The target is an HTH marR-type domain-containing protein from Paenibacillaceae.

Target sequence: MKLDKREQLSNMVARQMMTLVANYAKILDNDLTGPQYYVLQTLAYEGQQTSSYFANALNVTLSAVTNLSNKLVSKGYIERVASSEDRRQVYLKITEQGREVEARMIAKYRELNEGLWSDFSDQEMDVLIASYEKMIEHLQLKIGRSNEDSQTND

Starting minibinder sequence: SNKMNGRQQNAKEFVVHKVTVLTKKLRKRYGDDELVREIEKLLAEMKKEKDYKKFLELFYEYFLKFMKLIQQ

Here is the predicted structure of the unmutated complex.
């Protein structure tokens, strides 16, 4: 069956994402639960967020977010910081120890992909970089940037 | 058995949290669209799925519909 290039590329991207998801079982260890890794990674990439942000984003109670974050706090991976503007608002902030956990996740991902790029020329990699930059920008425009959602809730 | 082990369950829950956030953004941006409804139904199925292989197949279908939505 003949597919046009747009459908072929879409199917390839979906398979690539499915493969990445399948590899998370190898990347995530049992130190934290999946939801706890999600909170940690979100804080690493997006900066500090309120507990209300996570409750709204995940459609769970504020108490559930507090329970999820307790182990992260006790392990020293995040800290709670009171808002100067609203004392009922609690910000969650990643610590240096938390960033080291995220760095170890990234290192495991790189290990699983060792040798991937050895079959690519510099020219092929340049084309891939430019192509991924275009795709990432397009996706961000179509779904909204993370910081924009944070500003509208605060 | 087809049940997930602990690492697979953690990976599923990690992904489900990320995809839940994406789905809410898509609902907000695209409103009541047939593809958005299909995406939300797939997310609900992903949350309930106990078999990791079937979970991955549902995620693949979710992502295909997501790609179709943003390309229309």
């Amino acid at each position: 069956m003949k597919l046009d290039k747009r459908e072929q590329l879409s199917n390839m991207v979906a398979r690539q994402m499915m493969t990445l998801v399948a590899n998370y079982a190898k990347i995530l260890d049992n130190d934290l639960t999946g939801p706890q890794y999600y909170v940690l990674q979100t804080l690493a990439y997006e900066g500090q967020q309120t507990s209300s942000y996570f409750a709204n984003a995940l459609n769970v109670t504020l108490s559930a977010v507090t329970n999820l974050s307790n182990k992260l706090v006790s392990k020293g991976y995040i800290e709670r910081v009171a808002s100067s503007e609203d004392r009922r608002q609690v910000y969650l902030k990643i610590t240096e120890q938390g960033r080291e956990v995220e760095a170890r996740m990234i290192a495991k991902y790189r290990e699983l992909n060792e040798g991937l790029w050895s079959d690519f020329s510099d020219q092929e990699m340049d084309v891939l970089i430019a192509s991924y930059e275009k795709m990432i920008e397009h996706l961000q425009l179509k779904i909204g940037r993370s910081n924009e959602d944070s500003q509208t809730n605060d | 058995s087809n049940k997930m082990n602990g690492r697979q369950q953690n990976a599923k829950e990690f992904v489900v949290h990320k995809v839940t956030v994406l789905t809410k953004k898509l609902r907000k941006r695209y409103g009541d669209d047939e593809l958005v409804r299909e995406i939300e139904k797939l997310l609900a199925e992903m949350k309930k799925e106990k078999d990791y292989k079937k979970f991955l197949e549902l995620f693949y279908e979710y992502f295909l519909k997501f790609m179709k939505l943003i390309q229309q």

Every structure and every effect on binding described here is a computational prediction, not a measurement.

## Candidate 1

The first edits considered are histidine 17 to tyrosine and phenylalanine 59 to tyrosine in the binder: predicted binding improves. Tyr17, in helix 1, keeps the histidine's contacts with target Pro35, Tyr38 and Leu58, while Tyr59, in helix 3, stays against target Met17, Met18 and Val21. The slightly larger side chains may fill these sites better, although neither edit can be credited alone. Both enter the working design.

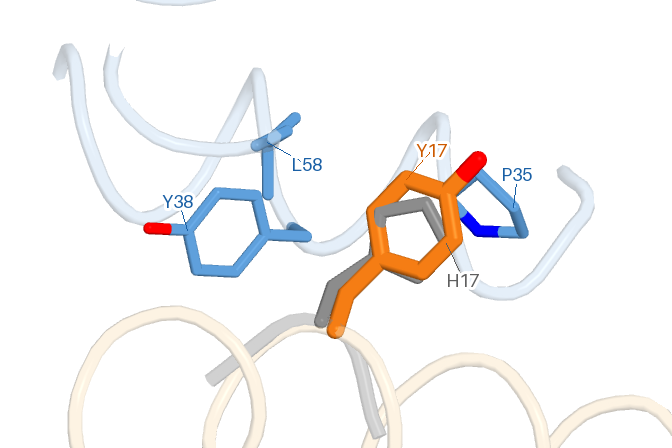
Histidine 17 to tyrosine beside target Pro35, Tyr38 and Leu58, with the old side chain gray, the new one orange and target residues blue. Only one of the repeated predictions is pictured each time, with dashes for its possible hydrogen bonds; the discussion ignores those that don't recur across predictions.

## Candidate 2

A variant combining phenylalanine 14 to arginine, tyrosine 52 to arginine, leucine 56 to lysine and phenylalanine 63 to lysine is compared with the working design. Its predicted binding is far worse, and no reliable complex emerges. Binder Phe14 ordinarily sits among target Tyr24, Leu28, Gly34, Tyr37, Tyr38 and Gln41, while the edited helix 3 residues face the target helix carrying Ala14, Met17 and Val21. These largely nonpolar surfaces probably cannot compensate for burying charged groups.

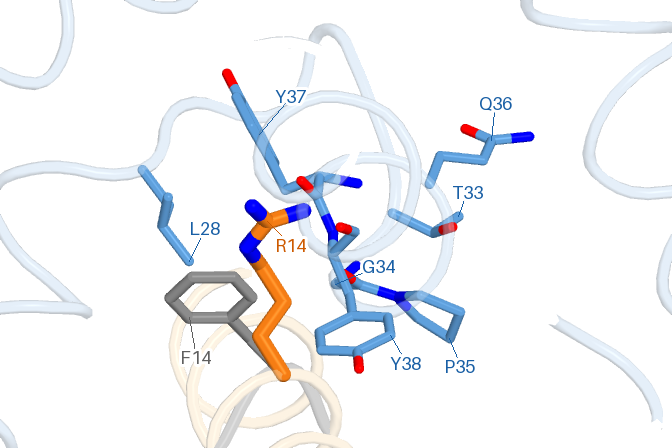
Phenylalanine 14 to arginine, overlaid on the earlier pose, near target Leu28, Gly34, Tyr37 and Tyr38.

## Candidate 3

Introduced into the working design, phenylalanine 14 to arginine, tyrosine 30 to lysine and leucine 64 to glycine produce a large loss in predicted binding. The binder's placement becomes uncertain. Besides the ring at position 14, it gives up a tyrosine that hydrogen-bonds to the backbone of target Lys142 and a leucine that rests on target Asn11 and Ala14. Glycine may also destabilize helix 3.

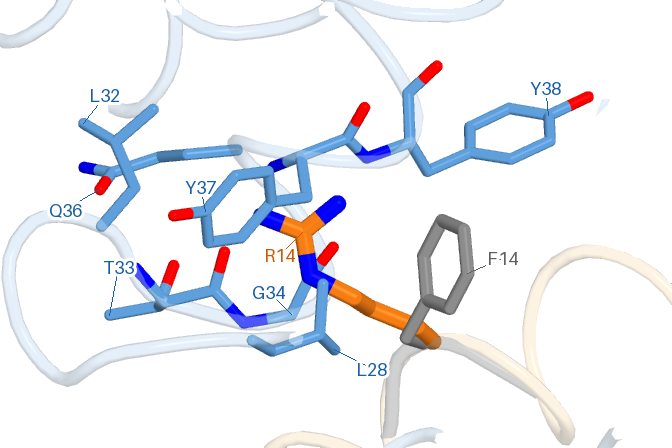
Phenylalanine 14 to arginine, overlaid on the earlier pose, near target Leu28, Leu32, Tyr37 and Tyr38.

## Candidate 4

Judged against the working design, the variant with alanine 11 to glutamate, valine 15 to isoleucine and tyrosine 60 to phenylalanine has a much looser predicted hold. Its contacts cannot be assigned. Beforehand, binder Ala11 and Val15 both touch target Tyr24, and binder Tyr60 covers target Ala14, Arg15 and Met18. Glutamate, adding both size and charge, is the likeliest cause, though the two conservative edits may contribute.

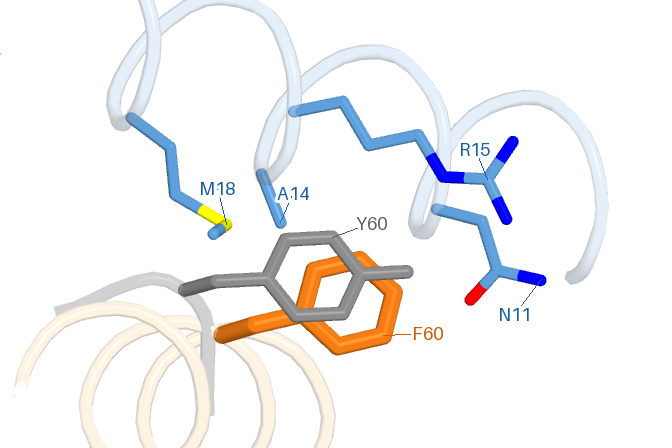
Tyrosine 60 to phenylalanine beside target Asn11, Ala14, Arg15 and Met18.

## Candidate 5

Next come glutamate 57 to methionine, phenylalanine 63 to methionine and glutamine 71 to asparagine, all in helix 3: computed binding improves. Met57 grazes target Met18, whereas the glutamate has no stable partner. Met63 retains target Ala14 and Met17 but leaves Val13, and Asn71 hydrogen-bonds to target His138 in place of Ser10. Binder Lys24 also gains contact with target Ala57. A flexible methionine may let the helix settle more comfortably, but the contributions cannot be separated. All three edits are kept.

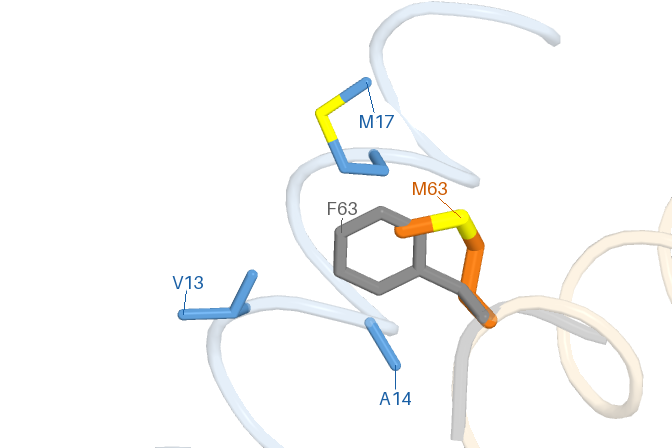
Phenylalanine 63 to methionine beside target Val13, Ala14 and Met17.

## Candidate 6

Phenylalanine 14 to histidine and tyrosine 59 to phenylalanine are assessed together against the working design. Binding is predicted to be far worse. His14 still reaches target Tyr24 and Gly34 but loses Leu28, Tyr37, Tyr38 and Gln41, whereas the reversion at binder position 59 preserves its contacts. This suggests that the smaller, more polar ring fills the pocket poorly.

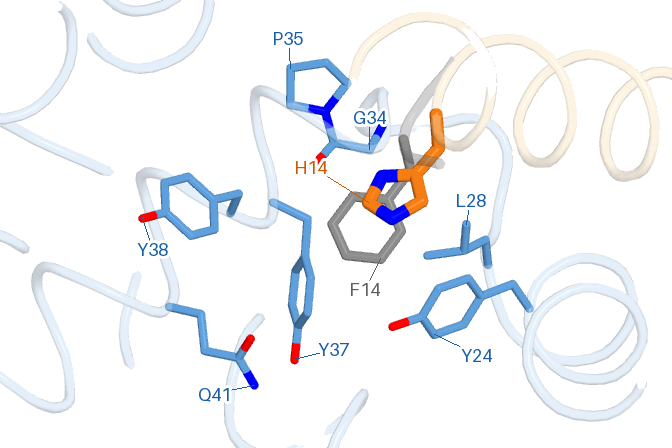
Phenylalanine 14 to histidine among target Tyr24, Leu28, Gly34, Tyr37, Tyr38 and Gln41.

## Candidate 7

Applied to the working design, arginine 7 to lysine, tyrosine 52 to tryptophan, leucine 64 to lysine and isoleucine 70 to valine produce a gain in predicted binding. Lys7 stays on target Ala25 without the arginine's hydrogen bonds to the target backbone. Trp52 exchanges a hydrogen bond to the backbone of target Val21 for packing against that residue and Ala22. Lys64 only brushes target Asn11 and Ala14, while Val70 remains on target Lys142 and adds a hydrogen bond from its own backbone to target His138.

Elsewhere, binder Val21 reaches target Leu58, and binder Leu56 reaches target Met18. Broader nonpolar packing plausibly outweighs the lost hydrogen bonds. The four edits are carried forward together.

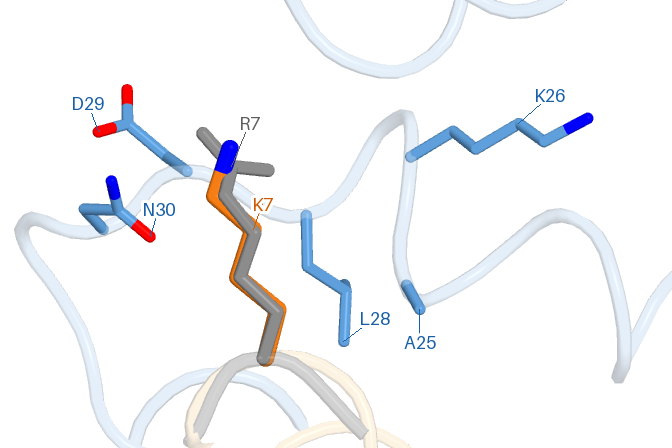
Arginine 7 to lysine beside target Ala25, Lys26, Leu28 and Asp29.

## Candidate 8

With lysine 7 to proline, glutamate 13 to aspartate, arginine 29 to glutamate and tyrosine 60 to isoleucine, the modelled hold is much looser than the working design's. No dependable arrangement is found. Binder Arg29 normally donates hydrogen bonds to the backbone of target Leu141 and Lys142, which glutamate cannot do. Proline may distort helix 1, and the shorter side chains at binder positions 13 and 60 may fall short of target Pro35 and Met18, respectively.

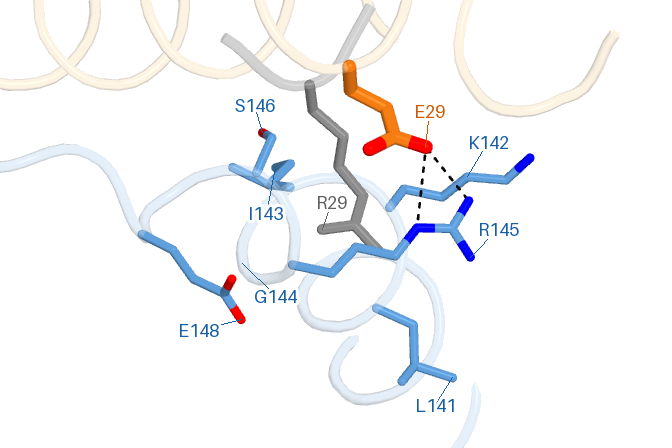
Arginine 29 to glutamate beside target Leu141, Lys142 and Ile143.

## Candidate 9

Here the edits are glutamate 13 to leucine, valine 15 to isoleucine, tyrosine 17 to aspartate and tyrosine 59 to valine: predicted binding worsens sharply. Only the earlier contacts can be trusted. Aspartate would bring a charge to the patch of target Pro35, Tyr38 and Leu58, and valine would cover less of target Met17 and Met18. The other edits, facing target Pro35, Val21 and Tyr24, may add to the loss.

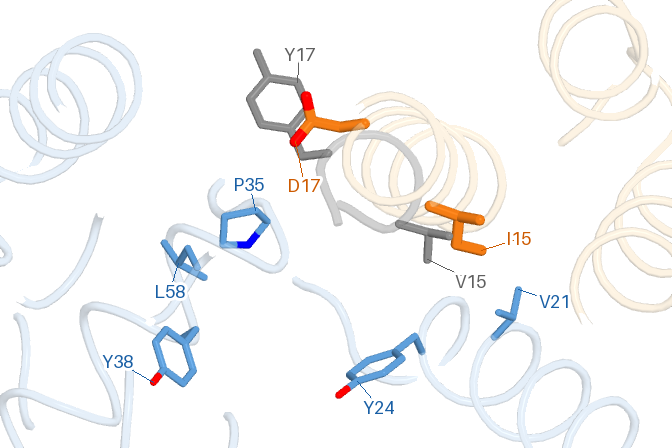
Tyrosine 17 to aspartate and valine 15 to isoleucine near target Val21, Tyr24, Pro35, Tyr38 and Leu58.

## Candidate 10

This variant carries tyrosine 17 to alanine, glutamate 34 to lysine, valine 70 to isoleucine and asparagine 71 to glutamine. Its computed binding is about equivalent to the working design's. Ala17 retains only target Tyr38, and binder Val21 loses target Leu58. Ile70 adds target Leu139, while Gln71 bonds to target Ser10 but no longer to His138. Binder position 34, in helix 2, makes no lasting contact either way. Gains and losses may cancel, and the edits are not adopted.

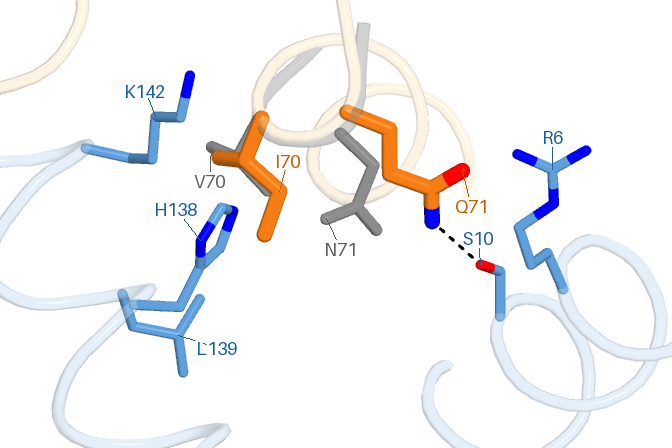
Valine 70 to isoleucine and asparagine 71 to glutamine near target Ser10, His138, Leu139 and Lys142.

## Candidate 11

Introduced into the working design, alanine 11 to phenylalanine and tyrosine 17 to serine cause a large drop in expected binding, leaving the bound structure undetermined. Because candidate 10 tolerates a small residue at position 17, suspicion falls mainly on position 11. Binder Ala11 lies against target Tyr24 and Ala25, where there is probably no room for a ring.

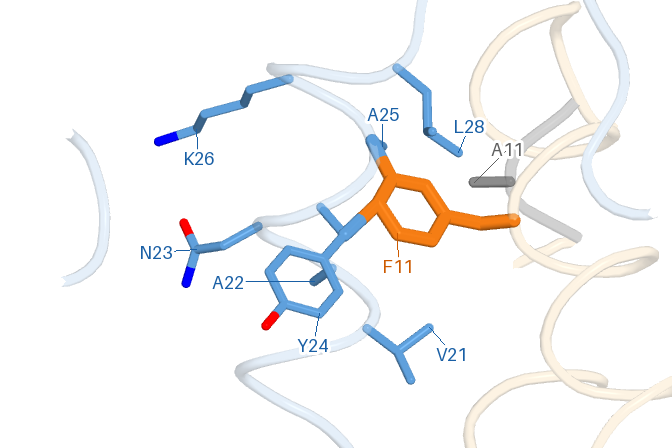
Alanine 11 to phenylalanine beside target Val21, Tyr24, Ala25 and Leu28.

## Candidate 12

Relative to the working design, phenylalanine 14 to lysine, lysine 64 to glutamine and valine 70 to histidine give a far looser predicted hold. The binder cannot be placed reliably. Lysine, like arginine, would offer a charged chain to the target's tyrosine-lined pocket in place of a flat ring. The effects of the other edits, near target Asn11 and Lys142, remain unresolved.

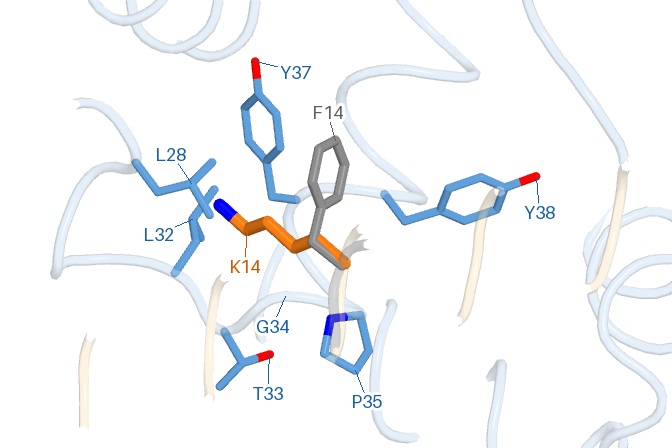
Phenylalanine 14 to lysine, overlaid on the earlier pose, near target Leu28, Gly34, Tyr37 and Tyr38.

## Candidate 13

The edits examined are phenylalanine 14 to tyrosine, lysine 25 to asparagine, lysine 64 to tryptophan and methionine 67 to leucine: modelled binding worsens greatly, with no credible complex. Even an added hydroxyl may crowd the pocket around binder Phe14. However, Asn25 could lose the lysine's contact with target Ile143, Trp64 could crowd target Asn11 and Ala14, and Leu67 could fit target Ser10 and Val13 less well.

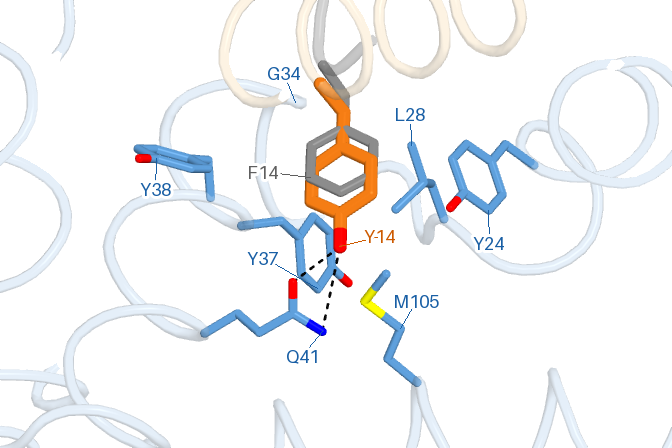
Phenylalanine 14 to tyrosine among target Tyr24, Tyr37, Tyr38, Gln41 and Met105.

## Candidate 14

Glutamate 13 to phenylalanine, tyrosine 17 to leucine, leucine 22 to valine and leucine 56 to methionine are weighed against the working design. Predicted binding is far worse. Phe13 extends from target Pro35 to Gly34, Tyr38 and Leu58, but Leu17 keeps only target Tyr38, Val22 loses target Ile143, and Met56 loses target Ala22. Binder Ala11 and Phe14 also part from target Tyr24 and Leu28, respectively. The new ring's contacts may thus come with a poorer seating of helix 1.

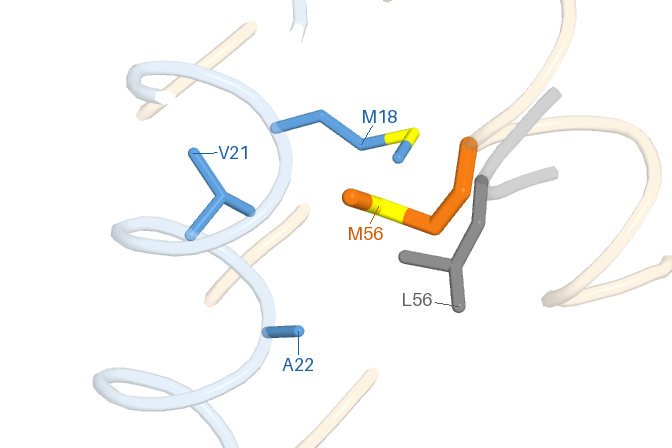
Leucine 56 to methionine beside target Met18, Val21 and Ala22.

## Candidate 15

Placed in the working design, arginine 29 to methionine, methionine 63 to tyrosine, methionine 67 to tyrosine and valine 70 to isoleucine produce a large loss in computed binding. Met29 still lies against target Lys142 and Ile143 but lacks the arginine's hydrogen bonds. Both tyrosines keep the methionines' partners, and Ile70 gains target Leu139 while its backbone bond moves from target His138 to Lys142. Binder Asn10 also loses its bond to target Gly34. The missing hydrogen bonds are a plausible cause, as is added bulk on helix 3.

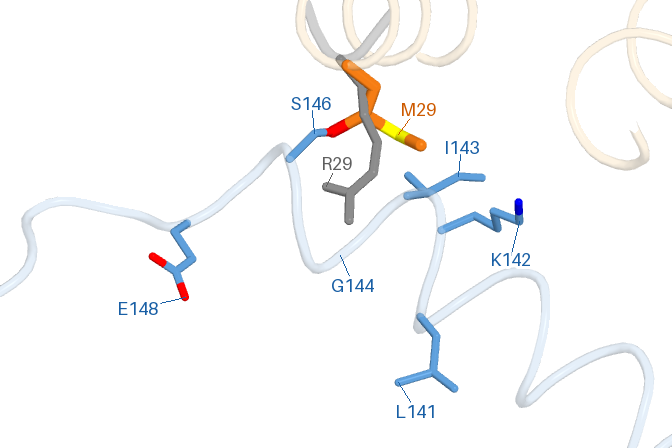
Arginine 29 to methionine beside target Leu141, Lys142 and Ile143.

## Candidate 16

Judged against the working design, the variant with glutamate 13 to tyrosine, phenylalanine 14 to tryptophan and arginine 29 to glutamate is expected to hold much more loosely. Its position on the target is unclear. Tryptophan may overfill the phenylalanine's pocket, particularly with a new ring nearby at target Pro35, and glutamate may repel the target backbone carbonyls that the arginine engages.

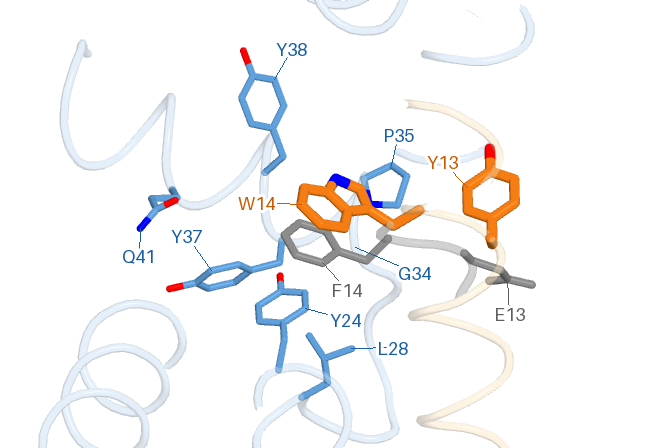
Phenylalanine 14 to tryptophan and glutamate 13 to tyrosine near target Tyr24, Pro35, Tyr37 and Tyr38.

## Candidate 17

Phenylalanine 14 to tryptophan is paired here with tyrosine 17 to arginine: predicted binding worsens severely, again without a trustworthy structure. The repeated loss is consistent with tryptophan being too large, although a charge beside target Pro35 and Leu58 could also be responsible. The working design is unchanged.

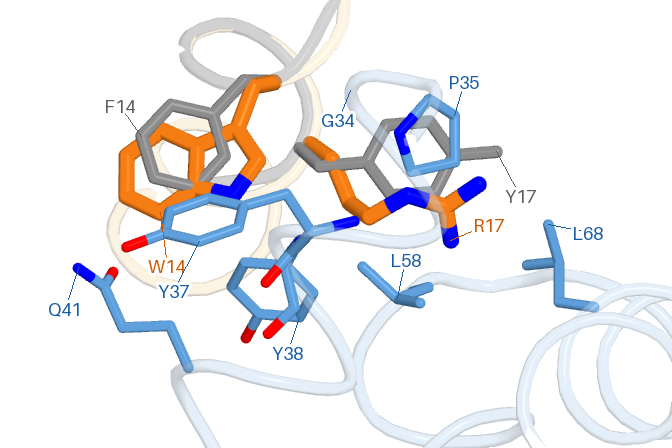
Phenylalanine 14 to tryptophan and tyrosine 17 to arginine, overlaid on the earlier pose, near target Pro35, Tyr37, Tyr38 and Leu58.

## The resulting design

Candidate 7 is the best design overall, with a confidently modelled interface and far better predicted binding than the starting minibinder. It differs from the start by Lys7, Tyr17, Trp52, Met57, Tyr59, Met63, Lys64, Val70 and Asn71.

Final sequence: SNKMNGKQQNAKEFVVYKVTVLTKKLRKRYGDDELVREIEKLLAEMKKEKDWKKFLMLYYEYMKKFMKLVNQ

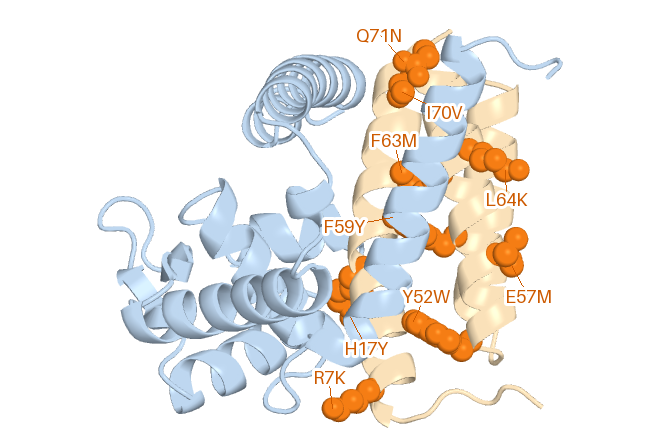
The final complex, with the target pale blue, the binder pale orange and side chains that differ from the start as orange spheres.

On binder helix 1, the predictions favor phenylalanine at position 14, enclosed by target Tyr24, Leu28, Tyr37 and Tyr38. Every candidate that replaces it fares far worse, although each carries other edits too. They also favor a small residue at position 11, and arginine at position 29 to donate hydrogen bonds to the backbone of target Leu141 and Lys142. Tyrosine suits binder position 17, though alanine is tolerated in one combination.

On helix 3, the favored face is aromatic and nonpolar, with binder Trp52, Leu56, Tyr59, Tyr60 and Met63 covering target Ala14, Met17, Met18, Val21 and Ala22. Its margins accept polar residues, including Lys64 and, beside target Ser10 and His138, Asn71. The predictions argue against placing charge in the central nonpolar contacts, enlarging binder Ala11, altering the Phe14 ring or giving up the hydrogen bonds of Arg29.